# Side-chain changes in a nanobody against a bacterial DUF1993 protein

The target was a bacterial DUF1993 domain-containing protein: MKNQKIIELQNIFSSRLDTLSHLLDVAEGHFADHLEALLDLRIAPDMLPFSTQIAFVCNQPRNFALWCLGEASNNLDPNVTSLVEARSHISSTKKLLTTINVTDSKLLELKRIDLEEGLYLEISGLCYVNDFLMPNFYFHITTAYNILRMAGAPIGKRDFMIHLVPFVKHQSNT

The starting binder was a nanobody (VHH): QVQLVESGGGLVQAEGSLRLSCLVSGDIPVIFAMGWYRQAPGKQREFVARIFSSGRLKYADSVRGRFTISKDNSKKTLYLQMGSLQPEDTAVYYCRLESSKVYWGQGTQVTVSS

Predicted structure:
């Protein structure tokens, strides 16, 4: 039984959680005496603060792992009050990802997603990942990145794409 | 080059009220929080009130229920409404803007007579 697609998803989720951890490291170093106010920053009044963006990043791989384990979705507390708590969420989510032990057939199963007001979706596991989890995952990582950039953190696209840096090569001068 | 200019201080009798203002001008950075601090003669500067970018508020225990911090974004002005003033509230009051750096105003004197 093949599990190559499940392993690829585990690696993508874990790698991008490492990107979030890197962004938190830069934020802590740059904003040391302002971390409480930083956690409360948001792009717009009706958007979620930086602290909650972190929790929502972690929710996507967390709920992927829970679904693979046959468990119900279970979101983290959105009220993240410290970078220590934020890092704990990243670490526990990465650890949960390592417990996945299913084949690629999991992606053929139907997933029910309950919405507001009695509405729901029923979609394939592959669609659950590609069309629901992954868009939300990157939306919240990008929003967290943009909050830090707006606040003046010394980060750029390279920090967001840090997982590719080890593969960068210099063209030989010919 | 952000500038903070406090106003509204003065002499007031005990149990009176004052409203402090802080006008923010110049190249205004991303604001994480704004607040009021005060310094009485011979004492260290102490926290009074803070308003976060989200609108969340914090107050020192000594002023809770008597002081109200607010802001008017259209006027780029931070306010401190001070009620039930006591002689112990006598101090220079400073506006503070928290961004990636901290900025202070020049201060405005509040004197509460008994």
């Amino acid at each position: 039984m093949k599990n190559q697609k499940i392993i690829e998803l585990q690696n993508i989720f874990s790698s991008r959680l490492d990107t979030l951890s890197h962004l938190l490291d830069v934020a802590e170093g740059h904003f040391a005496d302002h971390l409480e106010a930083l956690l409360d920053l948001r792009i717009a009044p009706d958007m979620l603060p930086f602290s909650t963006q972190i929790a929502f990043v972690c929710n996507q791989p967390r709920n992927f792992a829970l679904w693979c384990l046959g468990e119900a979705s279970n979101n983290l507390d959105p009220n993240v009050t410290s970078l220590v708590e934020a890092r704990s969420h990243i670490s526990s989510t990465k650890k949960l990802l390592t417990t996945i032990n299913v084949t690629d057939s999991k992606l053929l199963e139907l997933k029910r997603i309950d919405l507001e007001e009695g509405l729901y979706l029923e979609i394939s596991g592959l669609c659950y990942v590609n069309d629901f989890l992954m868009p939300n995952f990157y939306f919240h990582i990008t929003t967290a990145y943009n909050i830090l950039r707006m606040a003046g953190a010394p980060i750029g696209k390279r920090d967001f794409m840090i997982h590719l840096v080890p593969f960068v090569k210099h063209q030989s001068n010919t | 080059q952000v500038q903070l200019v406090e106003s509204g201080g003065g002499l007031v009798q005990a149990e009176g009220s004052l409203r402090l203002s802080c006008l923010v001008s110049g190249d205004i950075p991303v604001i994480f929080a704004m607040g009021w601090y005060r310094q009485a003669p011979g004492k260290q500067r102490e926290f009074v009130a803070r308003i976060f970018s989200s609108g969340r508020l914090k107050y020192a225990d000594s002023v809770r229920g008597r002081f109200t911090i607010s802001k008017d974004n259209s006027k780029k002005t931070l306010y401190l409404q001070m009620g039930s003033l006591q002689p112990e509230d006598t101090a220079v009051y400073y506006c503070r803007l928290e961004s990636s750096k901290v900025y202070w105003g020049q201060g405005t004197q509040v004197t509460v007579s008994s």

The site comprised helical and loop residues between target His30 and Arg42, together with Met150 to Gly152. Its acidic residues Glu36 and Asp40 faced the binder's CDR2 loop, a nonpolar patch around Phe31, Ala37, Leu41 and Ala151 faced CDR1, and His34 lay against CDR3. Numbering runs sequentially along each chain and follows no antibody scheme. All structures and outcomes described here were computed, and none was measured.

1. Computationally, the binder carrying F52M and S99M bound far less favorably than the starting design. Its Phe52 had rested against target Glu36, Ala37 and Asp40, while Ser99 only grazed His34. The variant had no reliable binding pose. Loss of the aromatic ring was a plausible cause, though the changes were not separated.

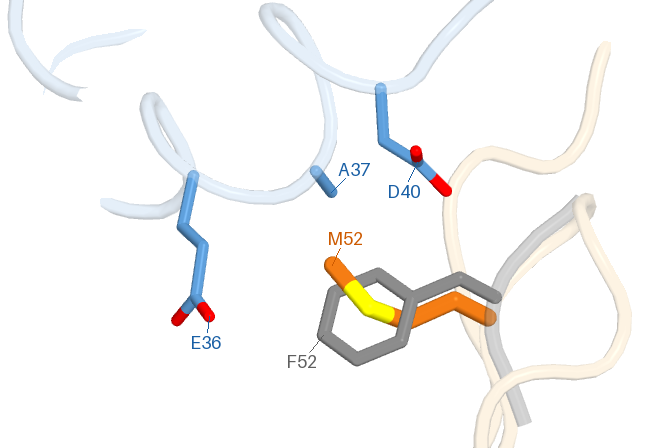
F52M beside target Glu36, Ala37 and Asp40, with the old side chain gray, the new one orange and target residues blue. Each close-up shows one of several predicted models, with close polar atoms joined by dashes; the text follows the consensus of the predictions, so the two can differ.

2. For the E98D and V102A variant, predicted affinity fell steeply. Binder Glu98 had hydrogen-bonded to and packed against target His34, which Val102 just brushed. Shortening both side chains may have left the histidine unsupported, but no dependable pose was available to show this.

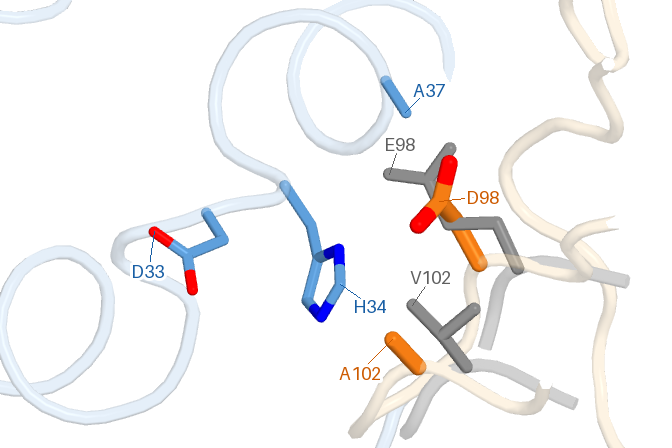
E98D and V102A with target Asp33, His34 and Ala37.

3. The change R56Y registered a large drop in predicted affinity. Binder Arg56 had formed salt bridges with target Glu36 and Asp40, and the variant could not be placed with confidence. A neutral tyrosine presumably could not replace a positive charge between these carboxylates.

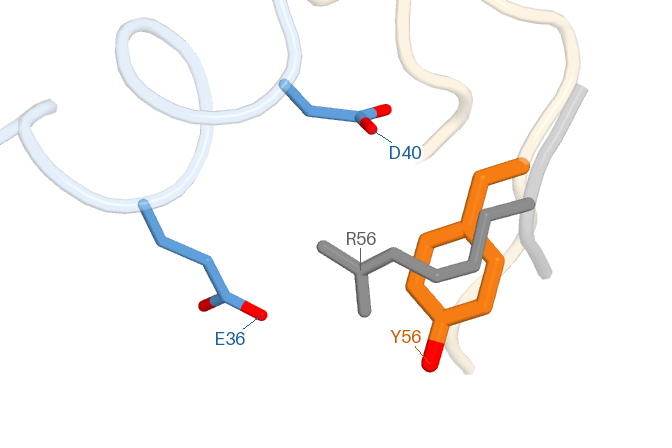
R56Y with target Glu36 and Asp40.

4. In the modelled complex, V30F with S54H was strongly affinity-reducing. Binder Val30 had lain against target Met150, and Ser54 had hydrogen-bonded to Asp40. Either larger ring may have fitted poorly, but the resulting pose was too uncertain to tell.

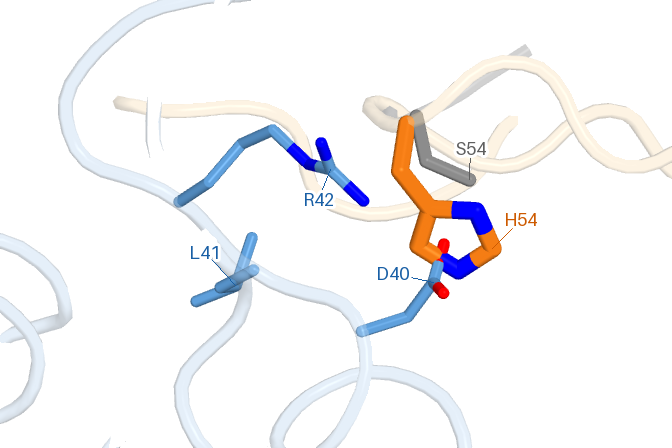
S54H laid onto the earlier design's pose, with target Asp40, Leu41 and Arg42.

5. The binder carrying V30D, R56Y and K58N was computed to bind far more weakly than the starting design, still the best so far. The changes removed positive charges paired with target Glu36 and Asp40 and put a carboxylate where valine had met the nonpolar Met150. No clear pose emerged, as with R56Y alone.

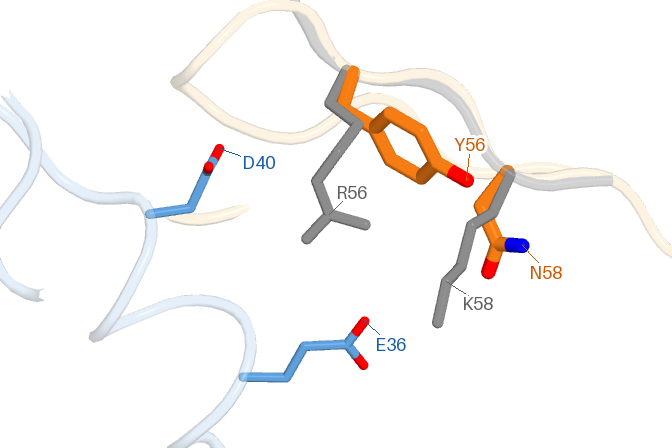
R56Y and K58N laid onto the earlier design's pose, with target Glu36 and Asp40.

6. For the V30I, R50K and S99A variant, predicted affinity rose, and all three changes were carried forward. Binder Ile30 kept the contact with target Met150, Ala99 gained a backbone hydrogen bond to His34, and Arg96 gained one to the backbone of Asp33. These gains apparently outweighed the loss of the salt bridge from binder position 50 to target Glu36 and of the hydrogen bond from Glu98 to His34. No single change could be credited.

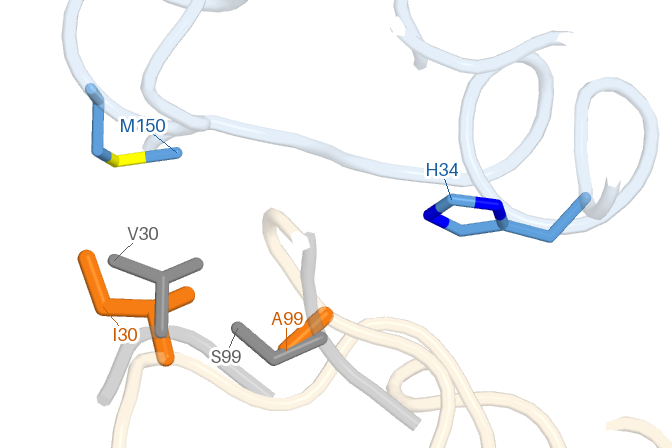
V30I and S99A with target His34 and Met150.

7. The change F32I registered a large gain in predicted affinity and was kept. Like the phenylalanine, binder Ile32 packed against target Phe31, His34, Ala37 and Leu41, although it gave up Leu38 and Ala151. Elsewhere, binder Ser100 gained hydrogen bonds to target His30, and Lys58 settled against Glu36. A smaller aliphatic side chain may have let the neighboring loops sit closer.

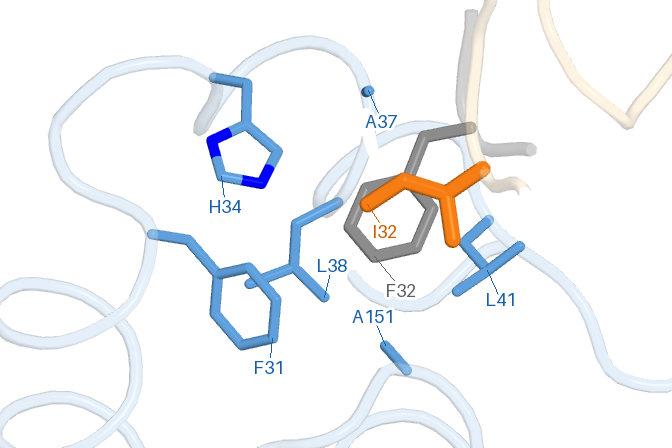
F32I with target Phe31, His34, Ala37, Leu38, Leu41 and Ala151.

8. In the modelled complex, S53W with A99M was affinity-reducing. Binder Ser53 had scarcely reached target Leu41, whereas tryptophan lay against Leu41, Arg42 and Ala44. Binder Met99 kept the backbone hydrogen bond to His34 and Ile30 gained contact with Ala151, but Lys58 lost its packing against Glu36. The contacts did not readily explain the decline.

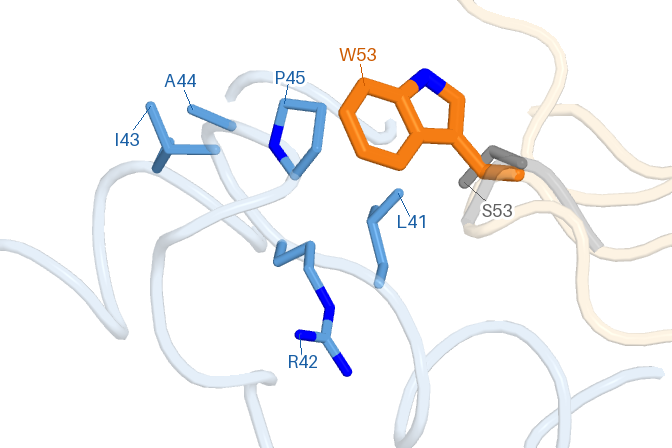
S53W with target Leu41, Arg42, Ile43, Ala44 and Pro45.

9. Computationally, the binder carrying F52N, S53M and K58N bound far less favorably than the best design so far. Its Asn52 only skimmed the target where phenylalanine had packed, and Asn58 lost the salt bridge to Glu36. The links from binder Ser54 to Asp40, Arg56 to Glu36 and Ile32 to His34 also went. New packing of Met53 against target Leu41, Met150 and Ala151 seemingly could not offset a weaker hold on the acidic residues.

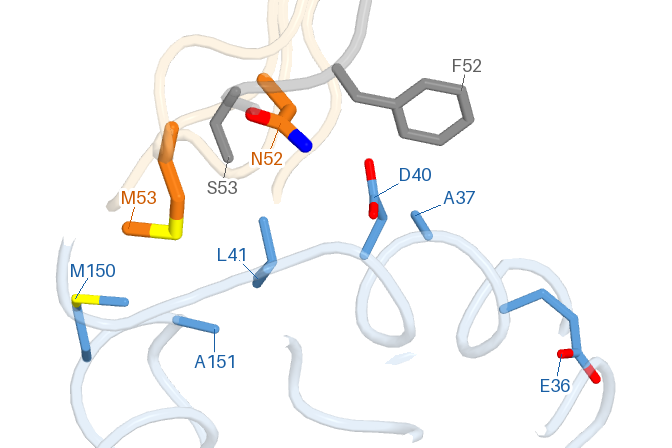
F52N and S53M with target Glu36, Ala37, Asp40, Leu41, Met150 and Ala151.

10. For the E98L variant, predicted affinity fell sharply, and no trustworthy pose remained. Binder Glu98 had by then lost its hydrogen bond to target His34 but still packed against that residue. Since leucine is of similar size, the result suggested that the glutamate's charge or shape mattered.

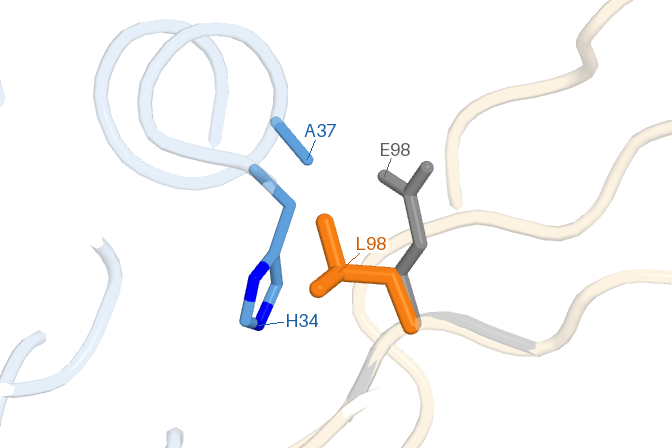
E98L laid onto the earlier design's pose, with target His34 and Ala37.

11. The pair F52M and S54Y registered a drop in predicted affinity. Binder Met52 kept contact with target Glu36 and Ala37 but not Asp40. Tyr54 traded the serine's hydrogen bond to Asp40 for one to the Ile43 backbone, and lay along target Arg42, Ala44 and Pro45. Binder Arg56 lost its salt bridge to Glu36, and Ile32 its packing against His34. Contacts at the rim seemed a poor exchange for those at the center.

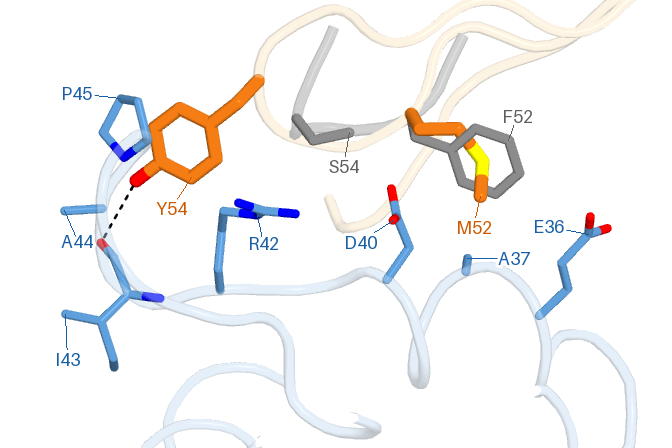
S54Y and F52M with target Glu36, Ala37, Asp40 and Arg42 to Pro45.

12. The combination of F52V, S54I and S100Y was predicted to be strongly affinity-reducing. Binder Ser100 had hydrogen-bonded to target His30 and the backbone of Ala151 and Gly152, in a space probably too tight for tyrosine. The ring and hydroxyl that met target Asp40 were removed as well, and without a settled pose the blame could not be divided.

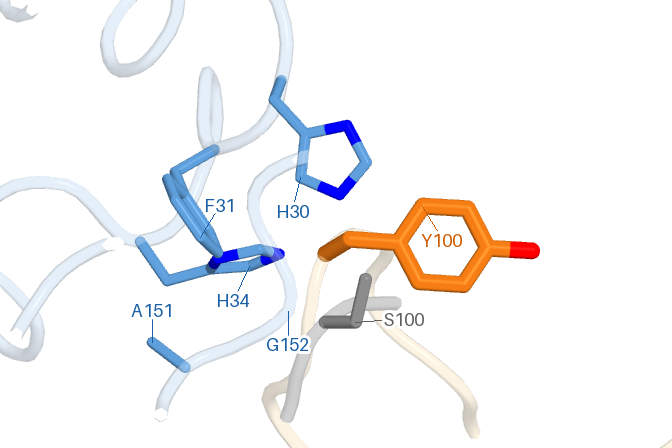
S100Y with target His30, Phe31, His34, Ala151 and Gly152.

13. Computationally, the binder carrying I32L and K101H bound more favorably than the best design so far, and both changes were kept. Its Leu32 held target Phe31, Ala37 and Leu41, released His34, and regained Leu38 and Ala151. Binder His101, like the lysine before it, made only glancing contact. A better fit of leucine to the nonpolar patch was the likelier explanation, though it was not tested alone.

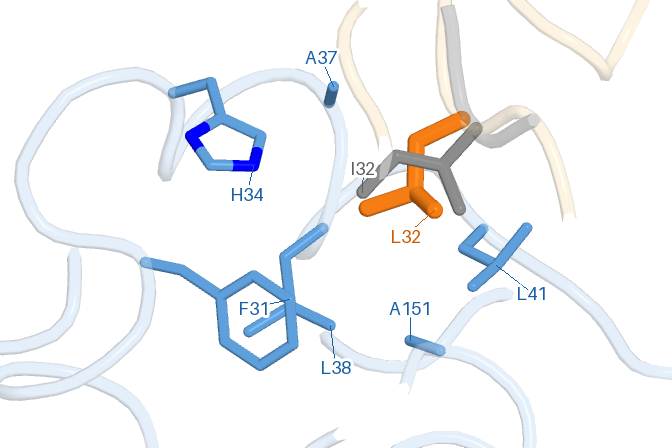
I32L with target Phe31, His34, Ala37, Leu38, Leu41 and Ala151.

14. For the L32E, A33S and S100T variant, predicted affinity fell greatly, and the pose became uncertain. Glutamate at binder position 32 would have put a charge against the target's nonpolar patch, probably at high cost. Threonine may also have crowded the hydrogen bonds to target His30 and Gly152, whereas binder Ala33 had hardly touched Ala37.

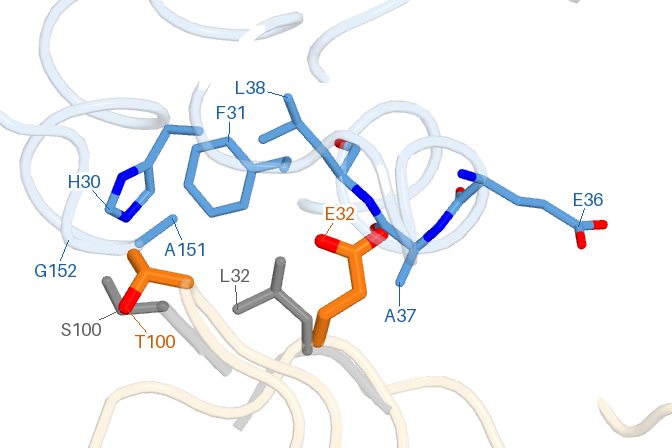
L32E and S100T laid onto the earlier design's pose, with target His30, Phe31, Ala37, Leu38, Ala151 and Gly152.

15. The changes L32W, S53L and H101T registered a large loss of predicted affinity, with no reliable pose. Binder Ser53 and His101 had been marginal to the interface, so suspicion fell on tryptophan, which may have been too bulky for the patch that leucine had covered.

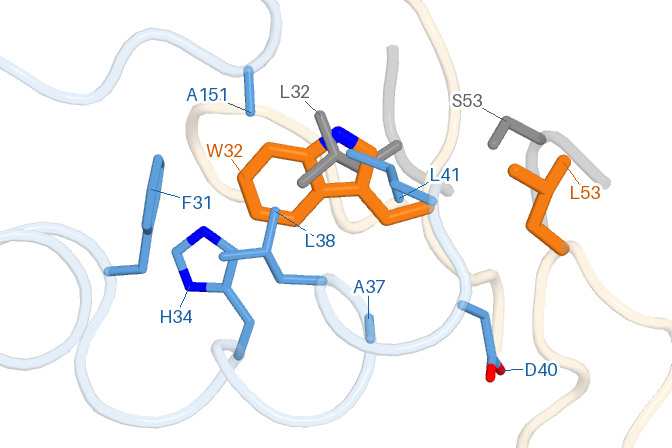
L32W and S53L with target Phe31, His34, Ala37, Leu38, Asp40, Leu41 and Ala151.

16. In the modelled complex, E98R with V102L was strongly affinity-reducing. Binder Glu98 and Val102 had both packed against target His34, and the variant could not be positioned reliably. Charge reversal or added bulk may have disturbed that contact, in keeping with the other replacements of Glu98.

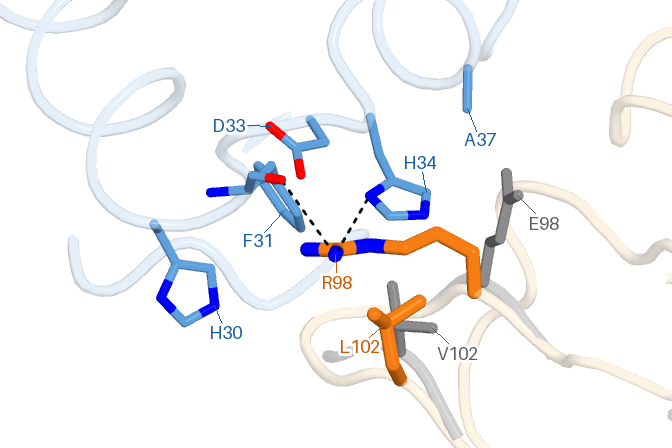
E98R and V102L with target His30, Phe31, Asp33, His34 and Ala37.

The best design overall came from step 13 and was predicted to bind far better than the start, with a confidently modelled interface. It carried V30I, F32L, R50K, S99A and K101H.

Its sequence was: QVQLVESGGGLVQAEGSLRLSCLVSGDIPIILAMGWYRQAPGKQREFVAKIFSSGRLKYADSVRGRFTISKDNSKKTLYLQMGSLQPEDTAVYYCRLEASHVYWGQGTQVTVSS

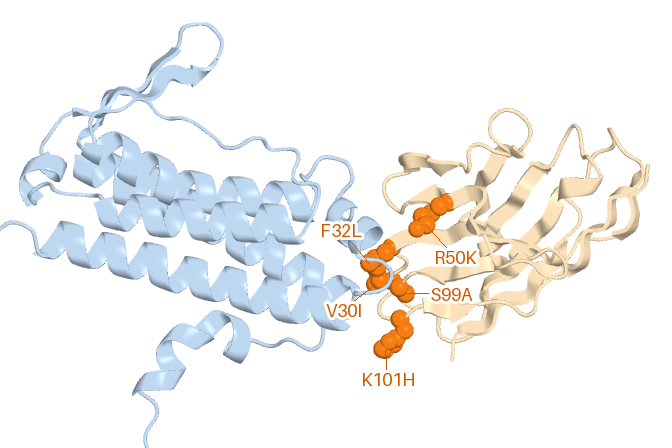
The whole final complex, with the target pale blue, the binder pale orange and the side chains that differ from the start as orange spheres.

The predictions favored a medium-sized aliphatic side chain at binder position 32, with leucine covering target Phe31, Ala37, Leu38, Leu41 and Ala151. Opposite target Glu36 and Asp40, they favored an aromatic Phe52, a small hydrogen-bonding Ser54, and positive Arg56 and Lys58. In CDR3, they favored Glu98, Ala99 and Val102 around target His34, Arg96 reaching the Asp33 backbone, and a small polar Ser100 between His30 and Gly152.

The predictions argued most directly against replacing binder Arg56 or Glu98 with the uncharged residues tried singly. Combined changes also cautioned against charge or great bulk at position 32, loss of the ring at 52, and larger side chains at 53, 54 or 100, even where these added contacts at the edge of the site.